Client: My target is a ferritin-like protein from Malacoplasma, possibly one domain of it, and I have a 71-residue minibinder to improve.
Target sequence: MWNKDEKIVELLNTHYNLELAAANMYIHYSSVANKLGYTYTSEFLKGMADDKIEAHLSRIYDYFTDLDLEIKVNQNSIPRSYDSKTVHDIFKEMLNYELYLRKHIHHIADYALSIKDYETFEFIQWFIRDAIKDVGDIDDVLTYVDTPNSSMLTIETSIRRKTKEYNKQ
Starting binder sequence: SLRSYASPDVTDEEYNAFLDREFDKLEAALDEAKEVLRNAPPGSEEAIARAQRIMQAVVEQVHRDAPRDLN

This is the structural model for those sequences.
Amino acid sequence: MWNKDEKIVELLNTHYNLELAAANMYIHYSSVANKLGYTYTSEFLKGMADDKIEAHLSRIYDYFTDLDLEIKVNQNSIPRSYDSKTVHDIFKEMLNYELYLRKHIHHIADYALSIKDYETFEFIQWFIRDAIKDVGDIDDVLTYVDTPNSSMLTIETSIRRKTKEYNKQ
Amino acid sequence: SLRSYASPDVTDEEYNAFLDREFDKLEAALDEAKEVLRNAPPGSEEAIARAQRIMQAVVEQVHRDAPRDLN
């Protein structure tokens, strides 16, 4: 019944794996923050990982299964390193990765539109809007973290309400 | 954990109330810093410096407000 363009399927499956990698990375970062004593930061990072699974991966899964397509996990789902050991390095790496995800989302939207795949173009709009919030939240945290003389007190205080808001979604 | 540095004499209610008050200050400062940058040309060194001073001032204020055990 459905005859989806092969490149669209490939791009969406790649994005599934990139979002899964984000979930895996954020679980790791959550455990690092916890070891450092940054309890609210750890909860925020776990909440972001959970959101990747519950909101991002589930949407691609539903779209694929509605179209009788298979999800294929591959090497793109594996985190590239476990080297970030400070809250600053964690959020800097997260920002870079979320910007990479946004670029890939925009590429899917552009390609879908170019071949008049309006269903995929509509589908990807949720991801475009969500990327605005995700990048903004990480950028806000980095502003606090990058402020001279920042400390566990100021960083944890700044994240505490974001943790509660994110988990509520 | 940050809570573990606070004196046993500080109740959880007092601790959380302190964090809520200080967060309001941190959020207000971030909003002001963003507005400074929004109202300036992209890459303006003057606006960047002003935004940084706003954030540094609030960080210093939070440390002044904190019970000694948390500093």
């Amino acid at each position: 019944m459905w005859n989806k363009d092969e490149k669209i399927v490939e791009l969406l499956n790649t994005h599934y794996n990139l979002e899964l990698a984000a979930a895996n990375m954020y679980i790791h970062y959550s455990s690092v923050a916890n070891k450092l004593g940054y309890t609210y930061t750890s909860e925020f990072l776990k909440g972001m990982a959970d959101d990747k699974i519950e909101a991002h991966l589930s949407r691609i899964y539903d779209y694929f299964t509605d179209l009788d397509l298979e999800i294929k996990v591959n090497q793109n789902s594996i985190p590239r390193s476990y080297d970030s050991k400070t809250v600053h390095d964690i959020f800097k790496e997260m920002l870079n990765y979320e910007l990479y995800l946004r670029k890939h989302i925009h590429h899917i939207a552009d390609y879908a539109l170019s071949i008049k795949d309006y269903e995929t173009f509509e589908f990807i709009q949720w991801f475009i809007r969500d990327a605005i919030k995700d990048v903004g939240d990480i950028d806000d945290v980095l502003t606090y973290v990058d402020t001279p003389n920042s400390s566990m007190l100021t960083i944890e205080t700044s994240i505490r309400r974001k943790t509660k808001e994110y988990n509520k979604q | 954990s940050l809570r573990s540095y606070a004196s046993p004499d500080v109740t959880d209610e007092e601790y959380n109330a302190f964090l809520d008050r200080e967060f309001d200050k941190l959020e207000a400062a971030l909003d002001e810093a963003k507005e400074v940058l929004r109202n300036a040309p992209p890459g303006s060194e003057e606006a960047i410096a002003r935004a940084q001073r706003i954030m540094q001032a609030v960080v210093e204020q939070v440390h002044r407000d904190a019970p000694r055990d948390l500093n």
How does this starting design sit on the target?

Consultant: Everything said here about structure and binding is computational inference, not observation, and whether any of these designs really binds is unknown. In the model, two binder helices and the loop before them lie against the target's helices and a nearby loop. Binder helix 1 is the busier. Its Asp20 and Asp24 form salt bridges with the target's Arg160 and Arg161, and Lys34 forms one with the target's Asp140. Between them, Phe23, Leu26 and Leu30 cover target residues from Asp140 to Arg161. On helix 2, Met55, Gln56, Val59 and Val62 line the target's 143–154 stretch. In the loop, Leu2 rests on the target's Met152 and Leu153.

Client: Start with Phe23 on helix 1, which lies against the target's Thr157, Ser158 and Arg161. How would F23Y change the interaction with the target?

Consultant: It is predicted to weaken it, by a large margin, so the starting design remains the current lead. The model doesn't settle on a placement for this variant, so no new contacts can be read. Tyrosine adds a polar hydroxyl to much the same ring, and one possible reason is that this group is poorly accommodated there.

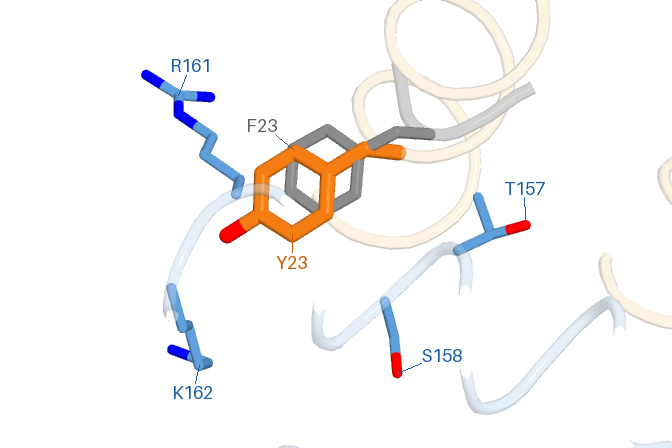
F23Y in close-up, with the old side chain in gray, the new one in orange and the target's Thr157, Ser158, Arg161 and Lys162 in blue. In every panel, a dashed line is a polar contact in that particular model; the text counts only contacts that most of the models share.

Client: Further along helix 1, Leu30 sits against the target's Asp140, Thr143 and Tyr144. If I introduce L30N, does binding go down?

Consultant: Yes, it is predicted to drop, plainly, and the change is not kept. Asn30 gains a hydrogen bond to the target's Asp140 but keeps only Tyr144 of the other contacts, and the hydrogen bond from the backbone of the binder's Leu26 to Tyr144 disappears. The likely reason is that one polar contact doesn't repay the lost greasy surface.

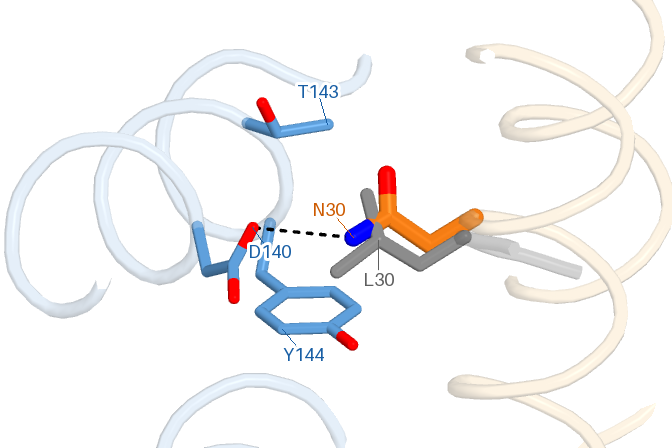
L30N in close-up beside the target's Asp140, Thr143 and Tyr144.

Client: Now the loop ahead of helix 1, where Leu2 touches the target's Met152 and Leu153. Classify the L2I variant as affinity-enhancing, affinity-reducing, or neutral toward the target.

Consultant: Affinity-enhancing, by prediction, and a clear step up. It becomes the current lead, so Ile2 is carried forward. Ile2 keeps both contacts and adds the target's Glu156. Nearby, the backbone of the binder's Ser1 now hydrogen-bonds to the backbone of the target's Gly37, and Tyr5 reaches Leu153. Isoleucine is as greasy as leucine but differently branched, which probably lets the loop settle more closely.

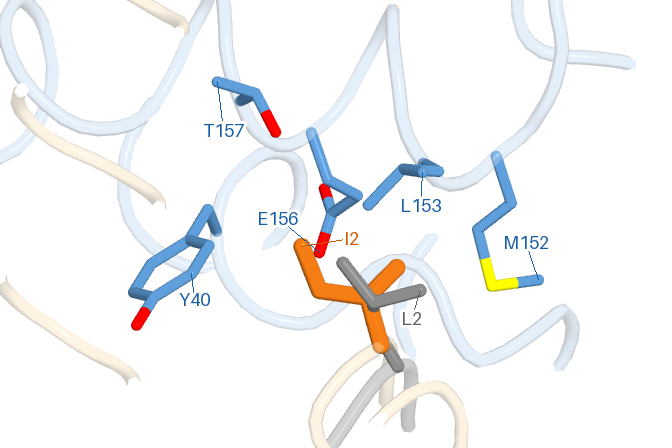
L2I in close-up, with the target's Tyr40, Met152, Leu153, Glu156 and Thr157.

Client: Glu27, on helix 1, makes a salt bridge with the target's Arg161 in the current lead. What is the net effect on binding when the lead is altered to give the E27F variant?

Consultant: A net loss in predicted binding, and a large one, so Glu27 stays. The variant has no dependable placement, which leaves its contacts unreadable. The simplest inference is that phenylalanine gives up the negative charge that answers Arg161.

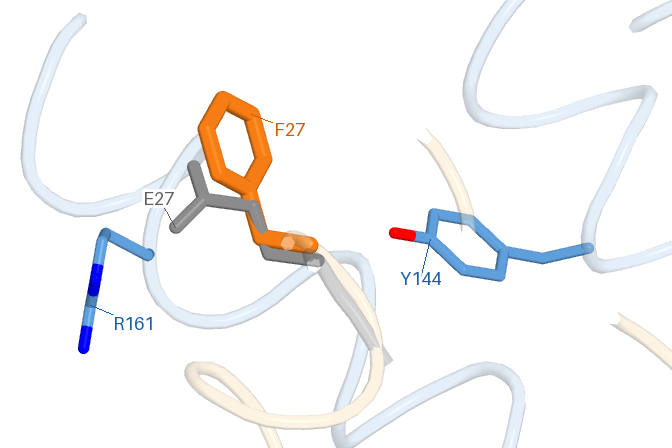
E27F laid onto the earlier design's pose, near the target's Tyr144 and Arg161.

Client: Glu45 is in the first turn of helix 2 and has no lasting contact with the target. How would E45P change the interaction?

Consultant: It likely wouldn't change it; the prediction is about level with the current lead, which stays as it is. Pro45 doesn't touch the target either. Proline often disrupts the middle of a helix but is commonly tolerated in the first turn, which probably explains the quiet result.

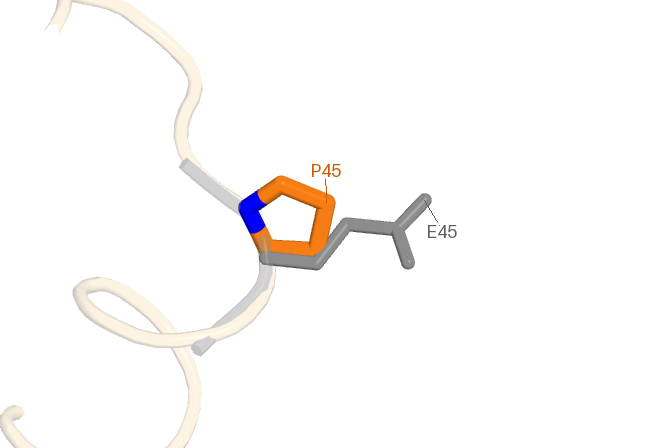
E45P in close-up, with no target residue near enough to be drawn.

Client: Next, two changes together: Y5S in the loop, where Tyr5 touches the target's Leu153, and D20E on helix 1, where Asp20 makes a salt bridge with the target's Arg160. If I introduce both, does binding go down?

Consultant: Yes, it is predicted to drop a long way, and neither change is kept. The model can't place this variant with confidence. Serine loses the aromatic ring that met Leu153, while glutamate keeps the charge on a longer side chain. Either could be at fault, and this variant can't separate them.

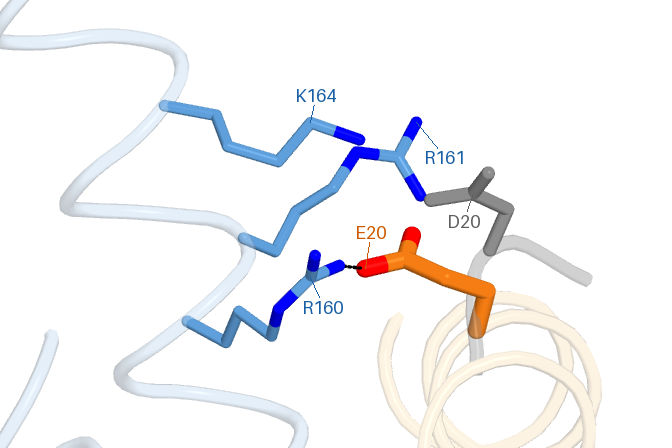
D20E in close-up, with the target's Arg160, Arg161 and Lys164.

Client: Then take position 20 alone. With Asp20 paired to the target's Arg160, classify the D20L variant as affinity-enhancing, affinity-reducing, or neutral.

Consultant: Affinity-reducing, strongly so in the prediction, and Asp20 is retained. Again there is no trustworthy placement to read contacts from. Leucine is uncharged and greasy, so the likely cost is leaving a positively charged arginine without its partner.

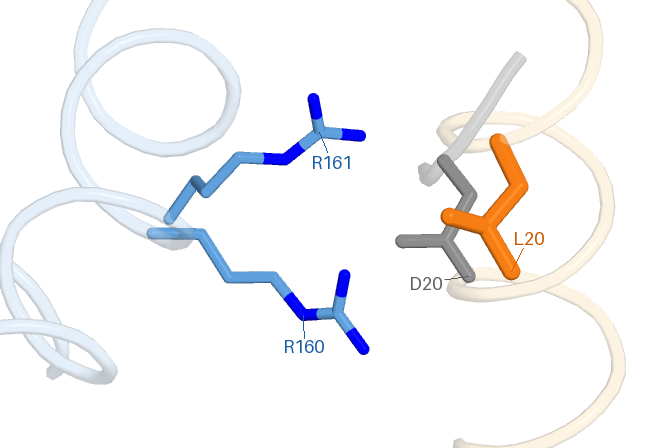
D20L laid onto the earlier design's pose, beside the target's Arg160 and Arg161.

Client: One turn on, Asp24 forms a salt bridge with the target's Arg161. What is the net effect on binding of altering the current lead to the D24I variant?

Consultant: A net loss in predicted binding, plain though not among the largest, so the lead is unchanged. Ile24 makes no lasting contact with the target, and the binder's Tyr5 also comes away from Leu153. The loss of negative charge opposite Arg161 is the probable reason.

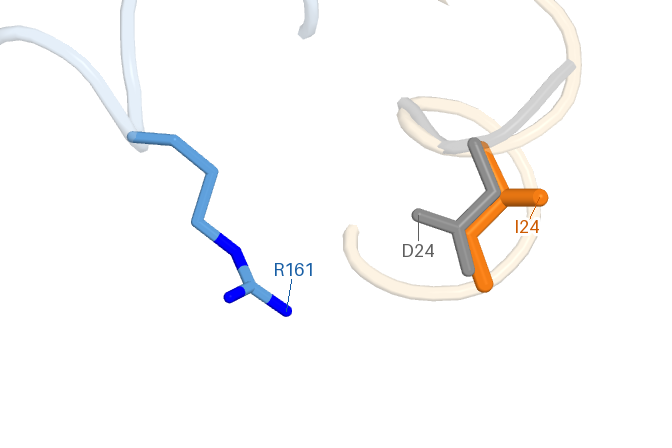
D24I in close-up, with the target's Arg161.

Client: Another pair on helix 1: D20G, which removes the side chain that pairs with the target's Arg160, and F23L, which replaces the ring resting on Thr157, Ser158 and Arg161. How would they change the interaction together?

Consultant: They are predicted to weaken it greatly, and the current lead stands. No reliable placement emerges. Glycine removes the charge and leucine removes the aromatic ring, so both changes are plausible contributors, but their shares can't be told apart.

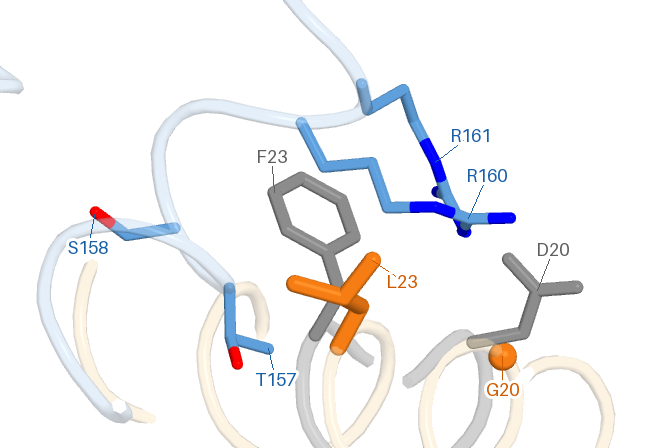
D20G and F23L laid onto the earlier design's pose, around the target's Thr157, Ser158, Arg160 and Arg161.

Client: Over to helix 2, where Met55 fits against the target's Thr143, Tyr144 and Thr147. If I introduce M55A, does binding go down?

Consultant: Yes, a steep drop is predicted, and Met55 is kept. The variant's position on the target is too uncertain to list contacts. Alanine is much smaller than methionine, so it probably leaves the surface around Tyr144 poorly covered.

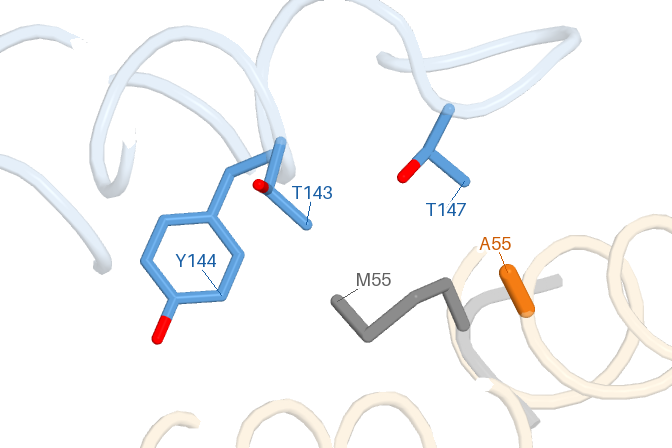
M55A in close-up, with the target's Thr143, Tyr144 and Thr147.

Client: F23Y was tried on the starting design. The current lead now has Ile2, and its Phe23 still lies on the target's Thr157, Ser158 and Arg161. Classify the F23Y variant in this setting.

Consultant: Affinity-reducing, again by a large predicted margin, so Phe23 remains for now. This time the placement is readable: Tyr23 touches the same three target residues, while the binder's Val59, on helix 2, loses the target's Asn149. That single lost contact hardly accounts for so large a fall, so the contacts leave most of it unexplained.

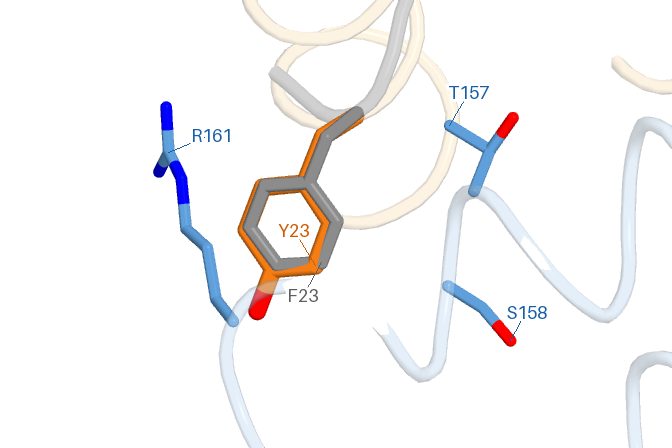
F23Y in close-up on the later design, with the target's Thr157, Ser158 and Arg161.

Client: Two more together: S1E at the chain's start, where the backbone of Ser1 bonds to the backbone of the target's Gly37, and L26V on helix 1. Leu26 touches the target's Tyr144, Thr157 and Ser158, and its backbone hydrogen-bonds to Tyr144. What is the net effect on binding?

Consultant: A net loss, predicted to be large, and neither change goes forward. The model offers no firm placement. Valine is smaller than leucine and may fill the space less well, but S1E also introduces a negative charge, so blame can't be assigned to either.

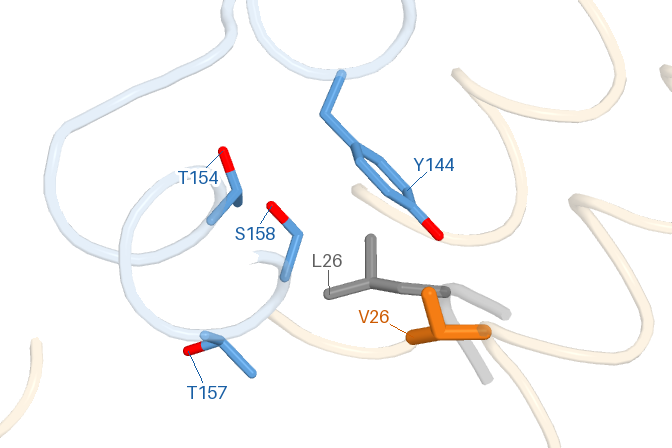
L26V laid onto the earlier design's pose, with the target's Tyr144, Thr154, Thr157 and Ser158.

Client: Here is a pair spanning both helices: E27I, replacing the glutamate paired with the target's Arg161, and A66V on helix 2, where Ala66 only brushes the target's Leu153. How would these change the interaction?

Consultant: They are predicted to weaken it severely, so the current lead holds. No contacts can be read with confidence. Losing the charge opposite Arg161 is a reasonable suspect, in keeping with E27F, though the added bulk at position 66 can't be cleared.

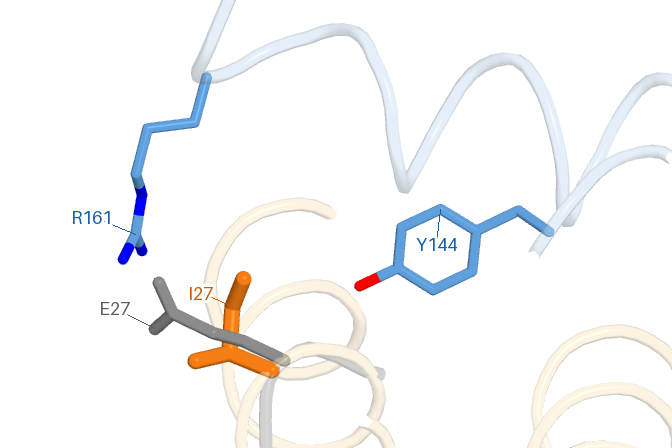
E27I laid onto the earlier design's pose, near the target's Tyr144 and Arg161.

Client: Next, F23H on helix 1 together with Q56V on helix 2. Phe23 rests on the target's Thr157, Ser158 and Arg161, and Gln56 on its Pro148. If I introduce both, does binding go down?

Consultant: No, it is predicted to go up, clearly, and this variant becomes the current lead with His23 and Val56 carried forward. The side chain of His23 hydrogen-bonds to the backbone of Thr157 and to Arg161, and still touches Ser158. Val56 keeps Pro148, and the backbone of the binder's Asp20 gains a hydrogen bond to Arg161. The new hydrogen bonds may well help, but the two changes came together and neither can take the credit.

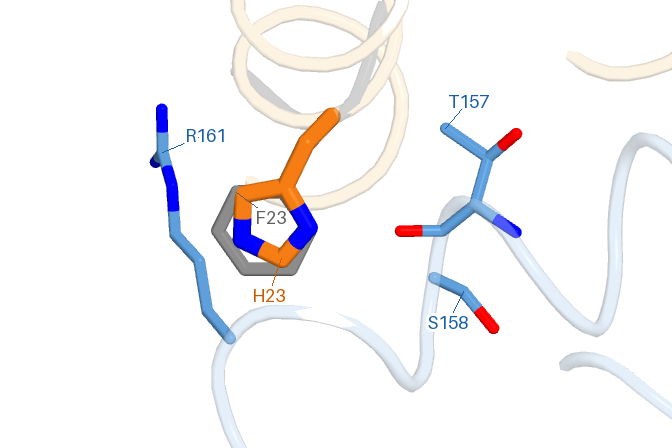
F23H in close-up, with the target's Thr157, Ser158 and Arg161.

Client: In this lead, Asp20 has its salt bridge with the target's Arg160 plus that backbone hydrogen bond to Arg161. Classify the D20Y variant.

Consultant: Affinity-reducing, with a large predicted fall, and Asp20 stays. Tyr20 only grazes the target's Arg160 and Lys164, and both of the earlier bonds are gone. The binder's Phe18 picks up Leu153, evidently without making up the difference. An uncharged ring probably can't replace a negative charge beside these basic residues.

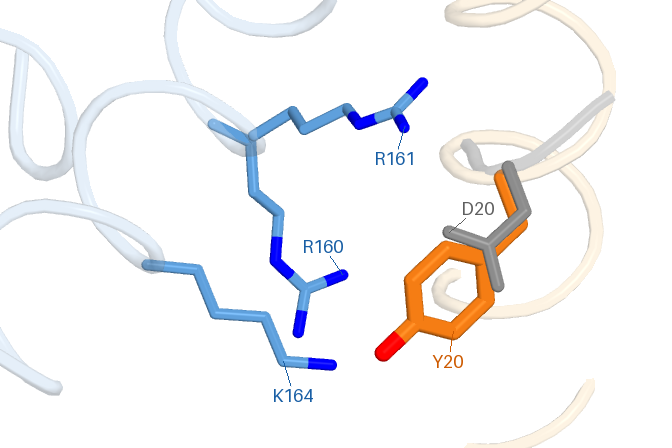
D20Y in close-up, with the target's Arg160, Arg161 and Lys164.

Client: Ser4, in the loop, has no lasting contact with the target. What is the net effect on binding when the current lead is altered to give the S4Q variant?

Consultant: A net loss, and a large one by prediction, so Ser4 is kept. Gln4 makes no lasting contact either, and nothing else at the interface is seen to shift. The contacts simply don't explain this result.

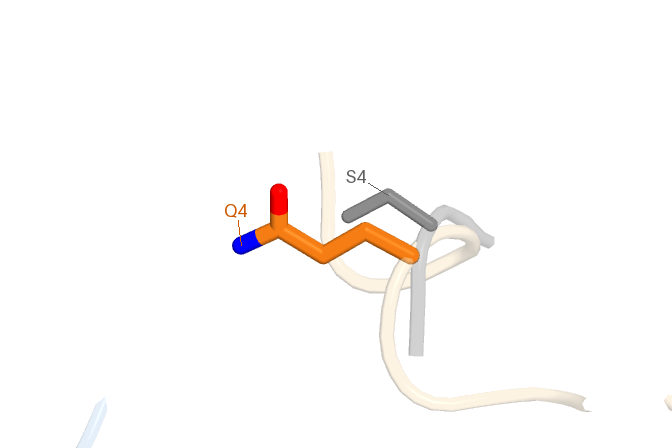
S4Q in close-up, with no target residue near enough to be drawn.

Client: Two more positions that don't touch the target: D9S in the loop and D31M on helix 1. How would they change the interaction together?

Consultant: They are predicted to weaken it heavily, and both are dropped. Neither new residue reaches the target, yet Ser1 loses its backbone bond to Gly37, and Ile2 comes off Met152 and Leu153. The harm therefore seems indirect, through a displaced loop, and which change causes it remains open.

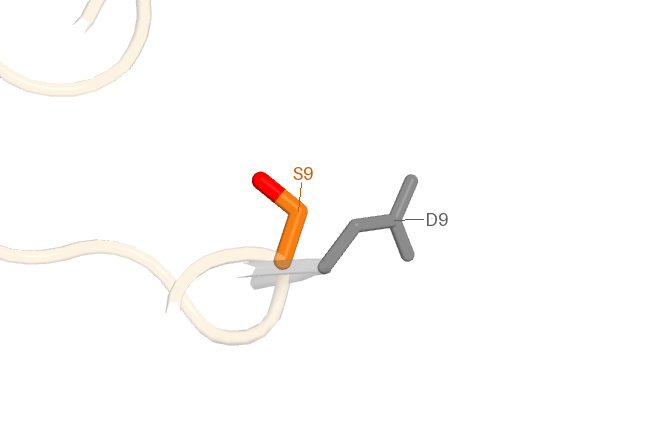
D9S in close-up, with no target residue near enough to be drawn.

Client: Lys25, on helix 1, also has no lasting contact with the target. If I introduce K25L, does binding go down?

Consultant: Yes, a plain drop is predicted, and Lys25 stays. Leu25 doesn't touch the target. Around it, the binder's Leu19 gains Tyr40, but His23 loses Ser158 and Glu27 loses its salt bridge with Arg161. That lost charge pairing may account for part of the decline.

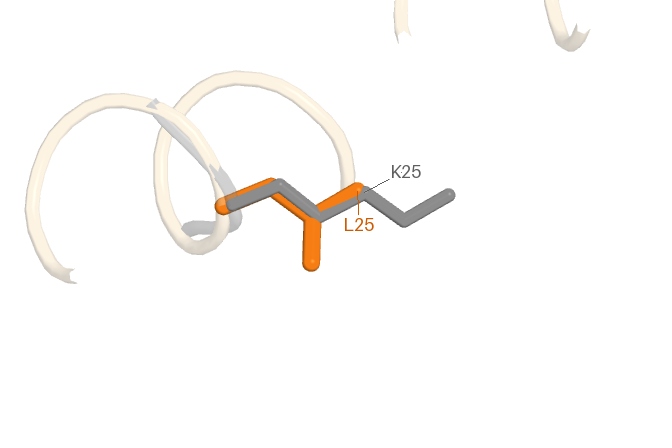
K25L in close-up, with no target residue near enough to be drawn.

Client: Back to Glu27 and its salt bridge with the target's Arg161, now with His23 and Val56 in place. Classify the E27F variant here.

Consultant: Affinity-reducing, and again the predicted loss is large, so the current lead is unchanged. Phe27 barely meets the target's Tyr144 and has no pairing with Arg161. As before, an aromatic ring seems a poor substitute for negative charge at this spot.

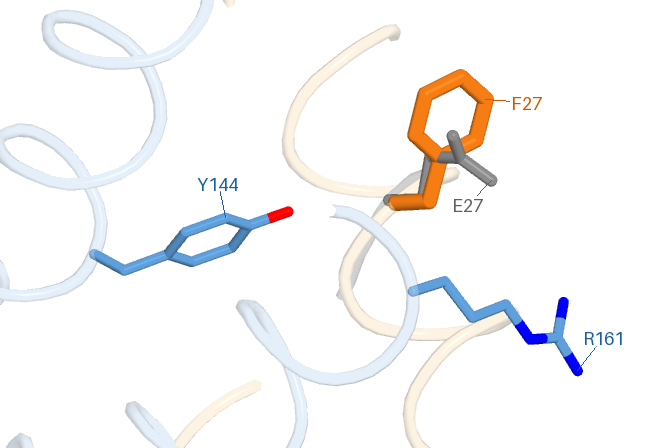
E27F in close-up on the later design, with the target's Tyr144 and Arg161.

Client: So which design comes out best overall?

Consultant: The one carrying L2I, F23H and Q56V, which is predicted to be far better than the starting design.
Final binder sequence: SIRSYASPDVTDEEYNAFLDREHDKLEAALDEAKEVLRNAPPGSEEAIARAQRIMVAVVEQVHRDAPRDLN

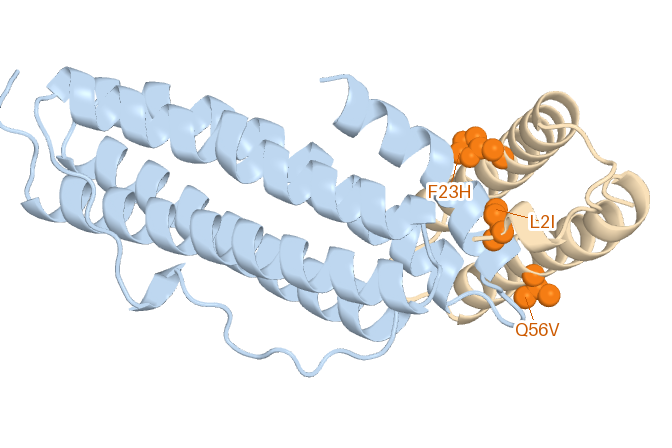
The whole final complex, with the target in pale blue, the binder in pale orange and the side chains that differ from the start as orange spheres.

Client: What does this target want from a binder?

Consultant: Above all, the predictions favor negative charge facing the target's Arg160 and Arg161. Asp20, Asp24 and Glu27 supply it, and every uncharged replacement tried there is predicted to do worse, though D20G and E27I came with partners. Whether glutamate could serve at position 20 is unsettled, because D20E was tried only alongside Y5S.

Next comes greasy cover of adequate size. Leu30 and Met55 suit the surface around the target's Thr143 and Tyr144, where a polar asparagine or a small alanine is predicted to cost binding. Leu26 covers Tyr144 too, but its only test was paired with S1E. In the loop, isoleucine at position 2 is favored over leucine against Met152 and Leu153.

Position 23 is delicate. Histidine, able to hydrogen-bond as well as touch, appears in the best design, though alongside Q56V. Tyrosine is predicted to do much worse in both settings tried, so a polar ring alone is not enough.

Finally, avoid treating residues that miss the target as free to change. E45P is predicted to be harmless, but S4Q, K25L and the D9S and D31M pair all lose ground. The contacts explain those losses only partly, or not at all, so such positions deserve the same caution as the interface itself.